# Designing a nanobody against an Oceanospirillales protein

The target is the thioesterase putative domain-containing protein from Oceanospirillales.

Target sequence: MNHQQTAELFQGWLKDQIPLISHMGLGEPVYDGRSLVLTAALAPNVNDKGTGFGGSLATLATLCGWAIVTLYLREQGRDCDVMIRDSQLKYLAPVSDDFSAITVLPEQAELDSFMSYMETKGRGRLHLKVEIRQGDTLAMTLDGAYVAVDRG

Starting nanobody, numbered sequentially along the chain: QVQLVESGGGLVQAGGSLRLSCAASGATSSLFLTTWFRQAPGKEREFVAAVLVSSGSTTYLPSVKGRFTISRDNAKNTVYLQMSSLKPEDTAVYYCGGGTRYQFSSGEDYPYWGQGTQVTVSS

Co-folded model of the target and the binder:
């Protein structure tokens, strides 16, 4: 399987394991091994003003960071528990249509350090920036600290 | 232990159809993913299609999408590959692989494999 096929199966698994995800109107993910895009429909995520519910934006952003760390580790042959430890959200603009969460893995040196901690201590920490966008409009940023722990 | 047995291969004319079966037995609760691969003589093993046991989510090799359908019969612990509009280039030995949580990615690290079934598509 290539990266995109892996992400498609992974999103199908997430909907089964995390029931809330099945209610968010997720579209097809885009994953190339370094960047991940998750897309959600506006309609099930609308607020009382007819724009995107801030909680849904935060959920999709948090999920996107969680998913790229999990996908990276599984493609490295590791099945880890991944959690968000700390996050800072900045709400910058409303969304009025379908929206996406976008994140990119950090540079290889940071990934190598992360993997070294995983190998030596069975746990690692990775900082990610996730963006919520409607087209070219940046609606929200999430700066997240993710922790991964070997199952075992 | 899980055991996988393929069946349904054979000789078929181009444009024809076949349904492959991958029957699982033993400790089948450990199966997370079932994947079809194929290998033609002198070629590398090629991913064809996969299905998640729990959700039924699927993915396909682009060249077979729209022609092949992977599905699961939950009651029989059997995965099917329905092949339609077959072409001579689909000629190969077809293998099913059974994966656990560690086998989300492609490759040959699946803990369980069938023996393979031959599919031959004549012109």
């Amino acid at each position: 399987m290539n990266h995109q096929q892996t992400a498609e199966l992974f999103q199908g698994w997430l909907k089964d394991q995390i029931p809330l995800i099945s209610h968010m109107g997720l579209g097809e993910p885009v994953y190339d091994g370094r960047s991940l895009v998750l897309t959600a429909a506006l309609a099930p995520n609308v607020n009382d003003k007819g724009t995107g519910f801030g909680g849904s934006l935060a959920t999709l952003a948090t999920l996107c960071g969680w998913a790229i760390v999990t996908l990276y580790l599984r493609e490295q042959g590791r099945d880890c528990d991944v959690m968000i430890r700390d996050s800072q959200l900045k709400y910058l603009a409303p969304v009025s249509d379908d929206f996406s969460a976008i994140t990119v893995l950090p540079e290889q040196a940071e990934l190598d350090s992360f993997m070294s901690y995983m190998e030596t201590k069975g746990r690692g920490r990775l900082h990610l920036k996730v963006e919520i966008r409607q087209g070219d409009t940046l609606a929200m940023t999430l700066d997240g600290a993710y922790v991964a722990v070997d199952r075992g | 232990q899980v055991q996988l047995v393929e069946s349904g291969g054979g000789l078929v004319q181009a444009g024809g159809s076949l349904r492959l079966s991958c029957a699982a037995s033993g400790a089948t609760s450990s199966l997370f993913l079932t994947t079809w691969f194929r290998q033609a003589p002198g070629k590398e093993r090629e991913f064809v299609a996969a299905v998640l046991v729990s959700s039924g989510s699927t993915t396909y090799l682009p060249s077979v999408k729209g022609r092949f359908t992977i599905s699961r019969d939950n009651a029989k612990n059997t995965v099917y590959l329905q092949m339609s509009s077959l072409k001579p280039e689909d000629t190969a030995v077809y293998y099913c692989g059974g994966g656990t949580r560690y086998q989300f990615s492609s490759g040959e690290d699946y803990p369980y494999w069938g023996q393979g079934t031959q599919v031959t598509v004549s012109s």

Every structure and binding outcome here is computed rather than measured.

## The CDR loops and the target's aspartates

Problem: Round 1 gives the binder arginine in place of Ser57, glycine in place of Arg101 and aspartate in place of Tyr110. Ser57 and Tyr110 only graze the target, while Arg101, in CDR3, rests on target Trp13 and forms a salt bridge with Asp79. Should this combination be avoided?

Solution: Yes, predicted binding drops sharply, so the starting design remains the parent sequence. No reliable pose emerges. Losing the salt bridge may contribute, but the mutations cannot be separated.

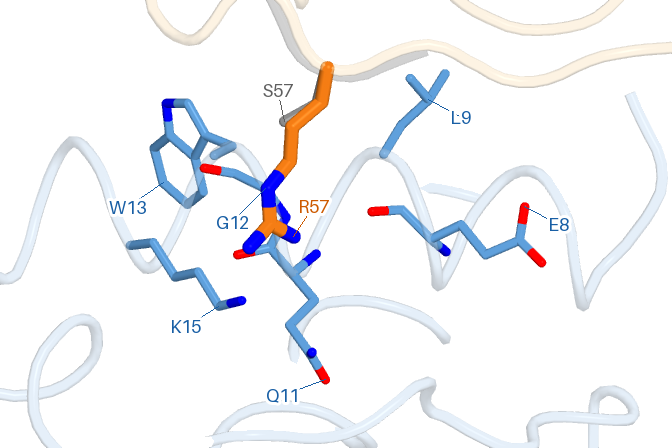
Arginine (orange) in place of Ser57 (gray), overlaid on the parent pose, with target Glu8, Leu9, Gly12 and Trp13 (blue). Throughout, dashed lines are the polar contacts of just the one model drawn; the description keeps to bonds found in a majority of the models.

Problem: Round 2 puts tyrosine in place of Phe32, phenylalanine in place of Tyr102 and leucine in place of Ser106. The originals touch target Trp13, Asp79 and Met1, respectively. Is binding diminished?

Solution: Yes, it is predicted to be diminished. The variant cannot be placed with confidence, leaving the cause open.

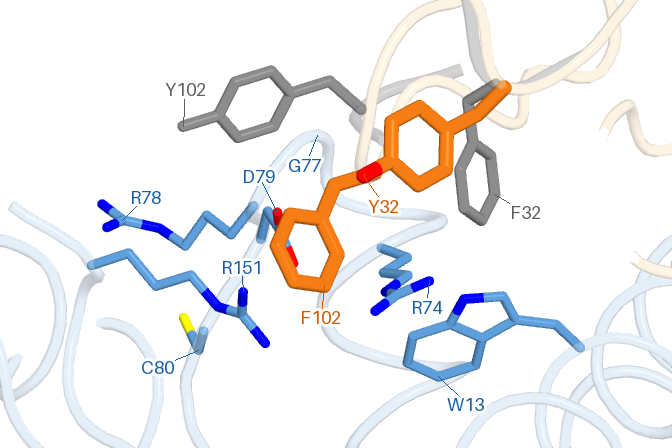
Phenylalanine in place of Tyr102 and tyrosine in place of Phe32, overlaid on the parent pose near target Trp13 and Asp79.

Problem: Round 3 puts aspartate in place of Ser55, which lies against target Asp16, and tyrosine in place of Gly107, which brushes target Met1. Is this a gain or a loss, in your view?

Solution: Seemingly a large predicted loss, with no dependable pose. Repulsion between aspartates is plausible, as is crowding where glycine sat.

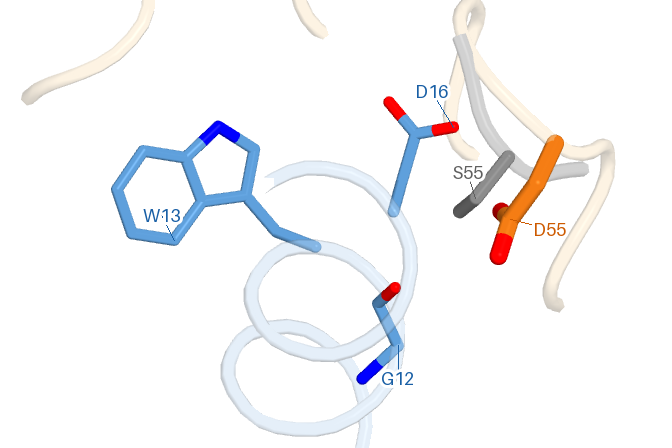
Aspartate in place of Ser55, with target Gly12, Trp13 and Asp16.

Problem: Round 4 tries only proline in place of Arg101, the partner of target Trp13 and Asp79. True or false: this costs some binding.

Solution: True, predicted binding is lost, and the pose is uncertain. Proline removes the positive charge and constrains the backbone; either could unsettle CDR3.

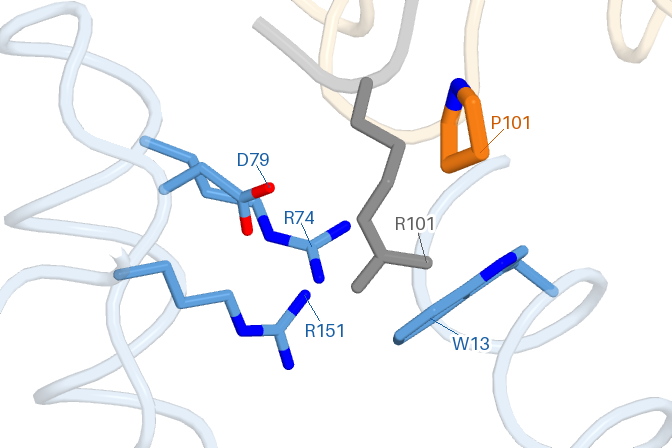
Proline in place of Arg101, with target Trp13, Arg74, Asp79 and Arg151.

Problem: Round 5 puts tyrosine in place of Ser54, a CDR2 residue hydrogen-bonded to target Asp16. Does this damage binding?

Solution: It does; modelled binding suffers. No clear pose is found, but the ring may be too bulky here.

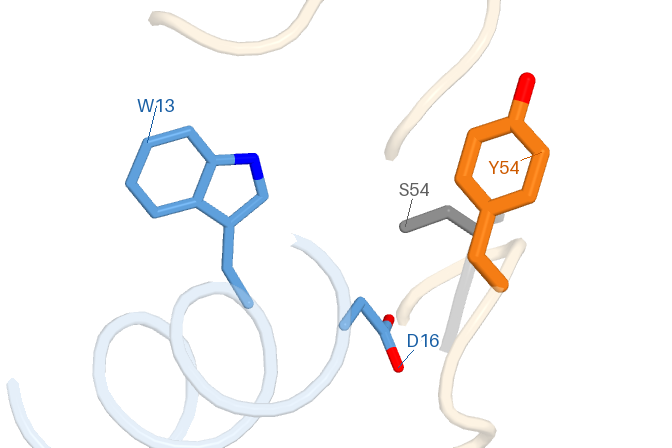
Tyrosine in place of Ser54, with target Trp13 and Asp16.

Problem: Round 6 puts alanine in place of Tyr102, which leans on target Asp79. Is the target held more firmly than by the parent sequence?

Solution: Yes, more firmly in the prediction, and this becomes the parent sequence. Ala102 only skims target Arg74, Gly77 and Asp79, and binder Ser54 loses its hydrogen bond. These contacts do not explain the gain; perhaps a small residue lets CDR3 settle better.

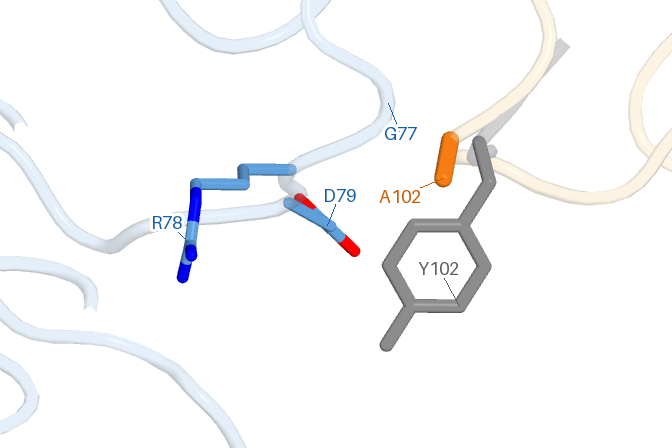
Alanine in place of Tyr102, with target Gly77, Arg78 and Asp79.

## The target's N-terminal helix

Problem: Round 7 puts tyrosine in place of Phe32, CDR1's contact with target Trp13, and leucine in place of Ser106, now hydrogen-bonded to target Met1's backbone. Should this pair be avoided?

Solution: Not necessarily; it is predicted to be about neutral, and the parent sequence stays. Tyr32 adds a hydrogen bond to Trp13, and Leu106 meets target Asn2, Gln5 and Leu9. Lost contacts, including the framework's with target Met1 and Gln5, may offset these.

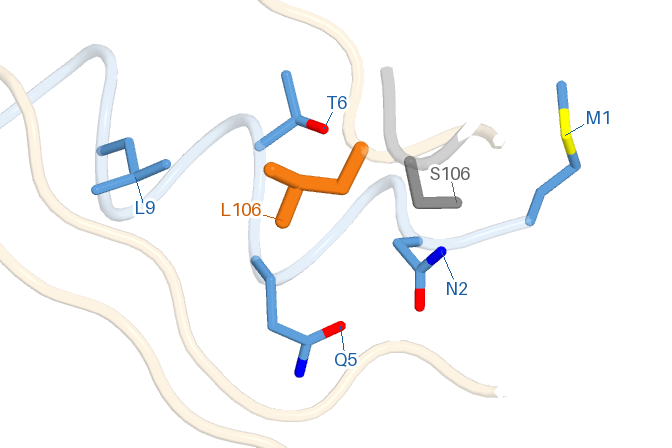
Leucine in place of Ser106, with target Met1, Asn2, Gln5 and Leu9.

Problem: Round 8 puts valine in place of Ser54, histidine in place of Ser55 and tyrosine in place of Phe104. Both serines lie near target Asp16, while Phe104 nestles among target Thr6, Leu9, Phe10 and Arg74. Is binding diminished?

Solution: Yes, predicted binding is greatly diminished, with no trustworthy pose. A hydroxyl may suit Phe104's largely nonpolar surroundings poorly, though the CDR2 mutations could equally be responsible.

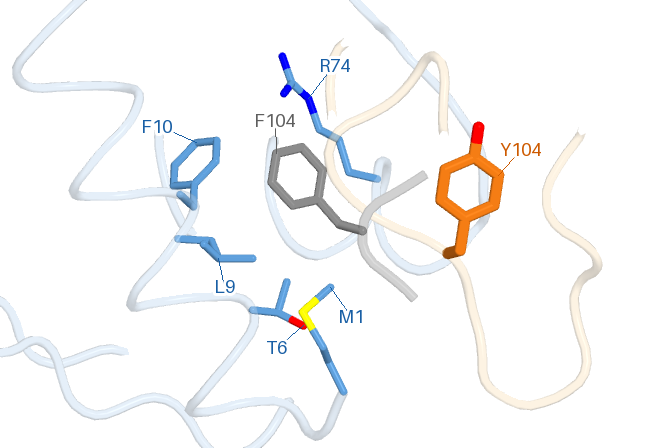
Tyrosine in place of Phe104, overlaid on the parent pose near target Thr6, Leu9, Phe10 and Arg74.

Problem: Round 9 puts histidine in place of Thr59 and isoleucine in place of Ser106. Thr59 touches target Gln5 and Leu9 and hydrogen-bonds to Glu8; Ser106 bonds to target Met1. Would you call this a gain or a loss?

Solution: Seemingly a heavy loss in computed binding. The pose is unresolved, but histidine may not fit threonine's space against the helix, and isoleucine lacks serine's hydroxyl.

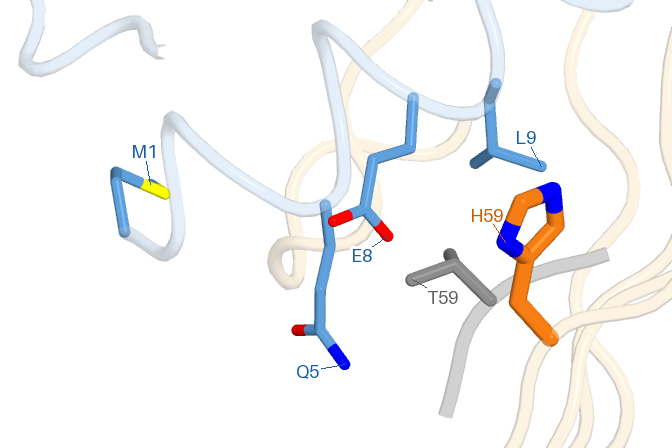
Histidine in place of Thr59, with target Gln5, Glu8 and Leu9.

## Around target Arg74 and Trp13

Problem: Round 10 puts alanine in place of Thr58, lysine in place of Arg101 and isoleucine in place of Ser105. Thr58 and Ser105 hardly reach the target; Arg101 pairs with target Asp79 but sits near the like charges of Arg74 and Arg151. True or false: this costs binding.

Solution: False; predicted binding improves, and all three mutations enter the parent sequence. Ile105 lies against target Arg74 and Asp79, while Ala58 stays peripheral. Lys101 remains near Arg151, without the salt bridge. The new packing may help, but no mutation is tested alone.

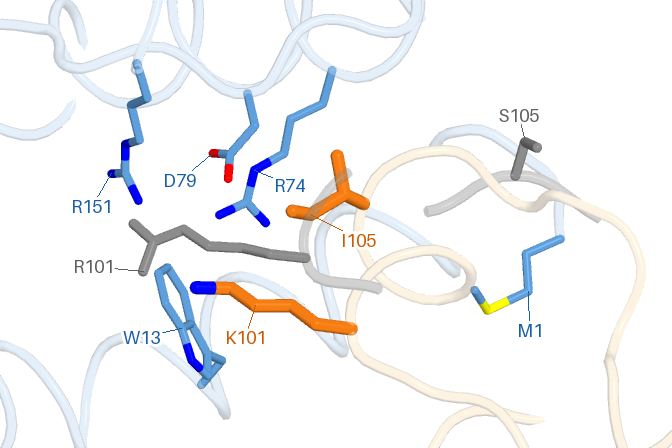
Lysine in place of Arg101 and isoleucine in place of Ser105, with target Arg74, Asp79 and Arg151.

Problem: Round 11 puts glutamine in place of Ser55, now just brushing target Gly12 and Asp16, and threonine in place of Ile105, which contacts target Arg74 and Asp79. In your assessment, does this damage binding?

Solution: It doesn't; modelled binding improves, giving a new parent sequence. Gln55 reaches target Trp13 and hydrogen-bonds to Asp16, while Thr105 keeps the Arg74 contact. Binder Ser57 now bonds to target Gly12's backbone, and Lys101 meets Trp13. Glutamine's longer reach and neutral amide plausibly help, though threonine may share the credit.

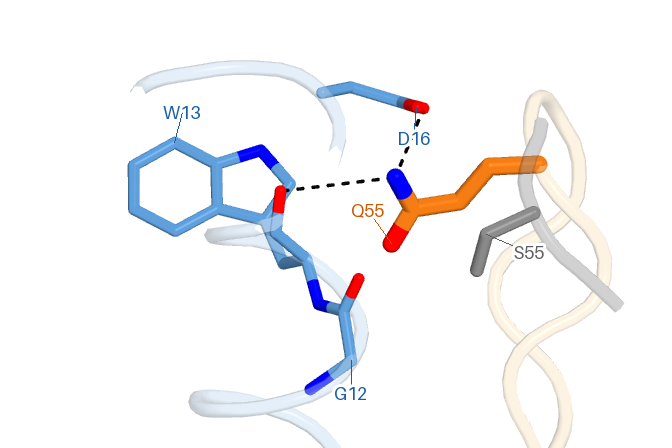
Glutamine in place of Ser55, with target Gly12, Trp13 and Asp16.

## CDR3 and the target's helices

Problem: Round 12 puts threonine in place of Ser57, phenylalanine in place of Ala102 and leucine in place of Ser106. Ser57 bonds to target Gly12, Ala102 has no lasting partner, and Ser106 now hydrogen-bonds to target His3, Glu75 and, through its backbone, Thr6. Is the target held more firmly?

Solution: No, far less firmly, by prediction. Phe102 reaches target Thr6, Leu9, Phe10 and Arg74, but Thr57 and Leu106 make none of the serines' hydrogen bonds. The added packing apparently cannot compensate.

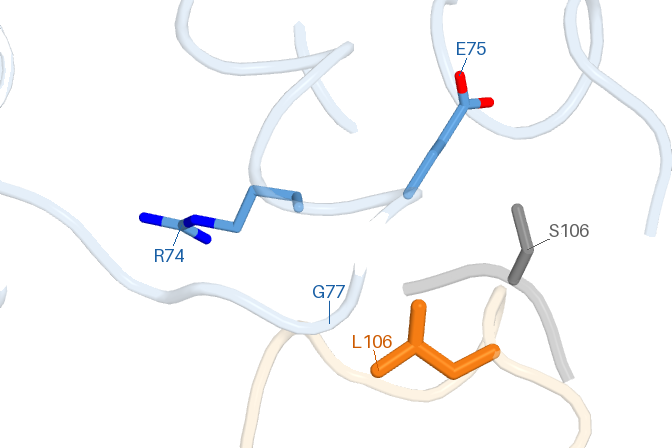
Leucine in place of Ser106, with the parent overlaid on the new pose near target Arg74 and Glu75.

Problem: Round 13 keeps Ser57, with phenylalanine in place of the unengaged Ala102 and leucine in place of the hydrogen-bonded Ser106. Should this pair be avoided?

Solution: Yes, computed binding drops steeply. Phe102 touches target Leu9 and Phe10, while Leu106 makes little contact. Ser57 loses its bond anyway and binder Lys101 leaves target Trp13, suggesting that the disturbance spreads.

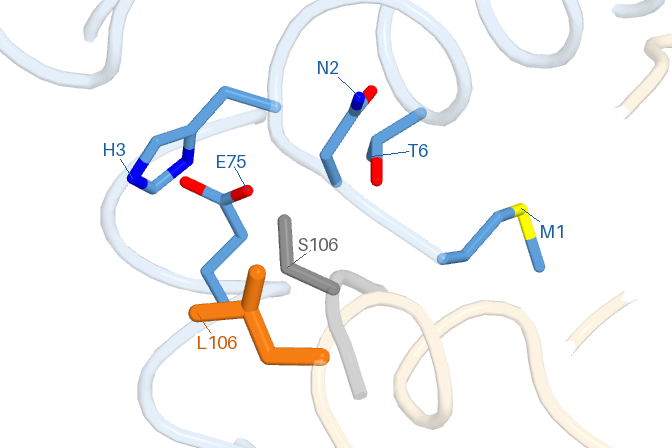
Leucine in place of Ser106, with target Asn2, His3, Thr6 and Glu75.

Problem: Round 14 keeps Ala102, with threonine in place of Ser57, target Gly12's partner, and leucine in place of Ser106, the partner of target His3 and Glu75. Is binding diminished?

Solution: Yes, greatly diminished in the prediction. The pose shifts: Leu106 lies against target Thr6, Arg74 and Glu75, Thr57 only grazes Leu9, and binder Thr59 loses its bond to target Glu8. Leucine was tolerated in round 7, so any cost it carries probably depends on the bonds Ser106 has since acquired.

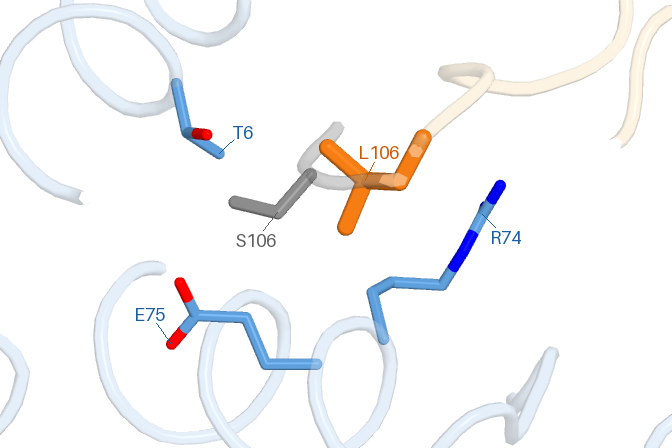
Leucine in place of Ser106, with the parent overlaid on the new pose near target Thr6, Arg74 and Glu75.

Problem: Round 15 keeps both serines, with phenylalanine in place of the unengaged Ala102 and isoleucine in place of Thr105, which touches target Arg74. Gain or loss, would you say?

Solution: Seemingly a large predicted loss. Phe102 meets target Phe10, Trp13 and Arg74, and Ile105 moves to Leu9. Binder Lys101 loses its Trp13 contact and the Asp79 salt bridge it makes in the parent sequence. Since isoleucine featured in round 10's gain, crowding by phenylalanine seems the likelier cause.

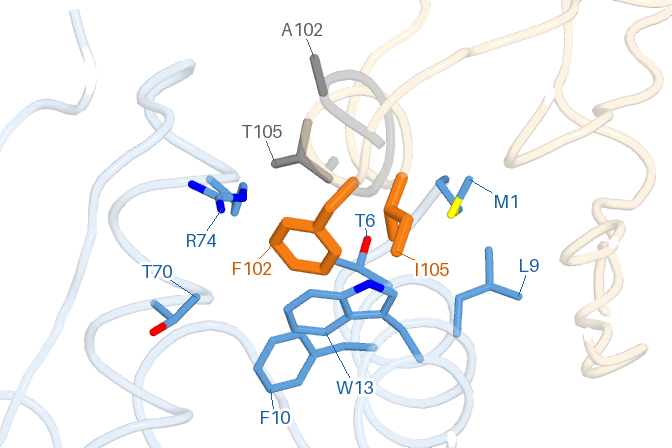
Isoleucine in place of Thr105 and phenylalanine in place of Ala102, with the parent overlaid on the new pose near target Leu9, Phe10, Trp13 and Arg74.

Problem: Round 16 combines phenylalanine in place of Ala102, isoleucine in place of Thr105 and leucine in place of Ser106. Ala102 is free, while the other two engage target residues including Arg74 and His3. True or false: this costs binding.

Solution: True, much predicted binding is lost. Phe102 touches target Phe10, but neither Ile105 nor Leu106 finds a stable partner, and CDR2 loses contacts too. The more hydrophobic loop apparently seats poorly.

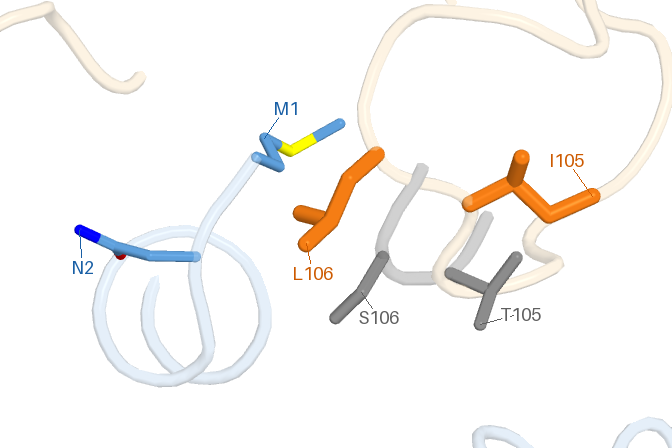
Leucine in place of Ser106 and isoleucine in place of Thr105, with the parent overlaid on the new pose near target Met1 and Asn2.

Problem: Round 17 puts leucine in place of Phe32, leucine in place of Gln55 and glycine in place of Tyr110. Phe32 and Gln55 contact target Trp13, Gln55 also bonds to Asp16, and Tyr110 skims target Met1. Does this damage binding?

Solution: It does; expected binding suffers badly, and no convincing pose appears. Losing the ring beside Trp13 or the amide beside Asp16 could matter, as could a looser CDR3.

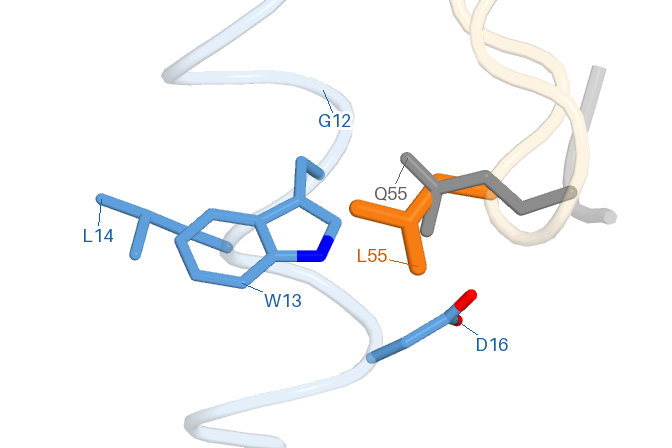
Leucine in place of Gln55, overlaid on the parent pose near target Gly12, Trp13 and Asp16.

## The whole interface

The best design comes from round 11, carrying Gln55, Ala58, Lys101, Ala102 and Thr105. It is predicted to bind far better than the start, with moderate confidence in its interface.

Final sequence: QVQLVESGGGLVQAGGSLRLSCAASGATSSLFLTTWFRQAPGKEREFVAAVLVSQGSATYLPSVKGRFTISRDNAKNTVYLQMSSLKPEDTAVYYCGGGTKAQFTSGEDYPYWGQGTQVTVSS

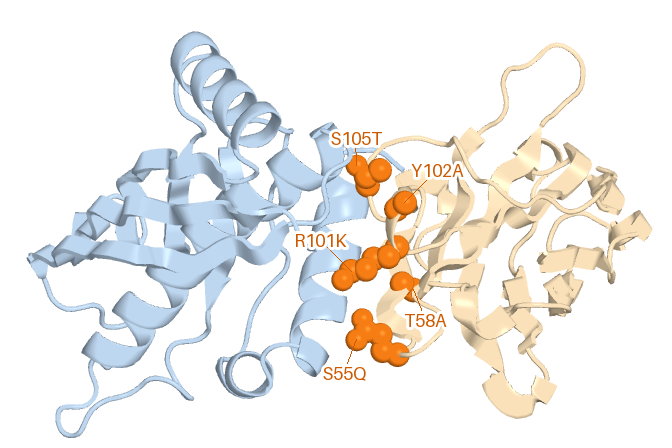
The final complex, with the target pale blue, the binder pale orange and the mutated side chains as orange spheres.

The predictions favor covering target Leu9, Phe10 and Trp13 with nonpolar side chains, here binder Phe32, Leu52 and Phe104. Around these, they favor neutral hydrogen-bonding residues: Gln55 for target Asp16, Ser57 for the Gly12 backbone, Thr59 for Glu8, and Ser106 for His3 and Glu75. In CDR3, the preferred arrangement has a positive residue at 101 facing target Asp79, a small one at 102, and threonine at 105 against target Arg74.

They disfavor proline at binder position 101, tyrosine at 54 and aromatic rings at 102. Less certainly, because the mutations came in groups, they discourage putting an acid beside target Asp16 or trading established hydrogen bonds for hydrophobic bulk.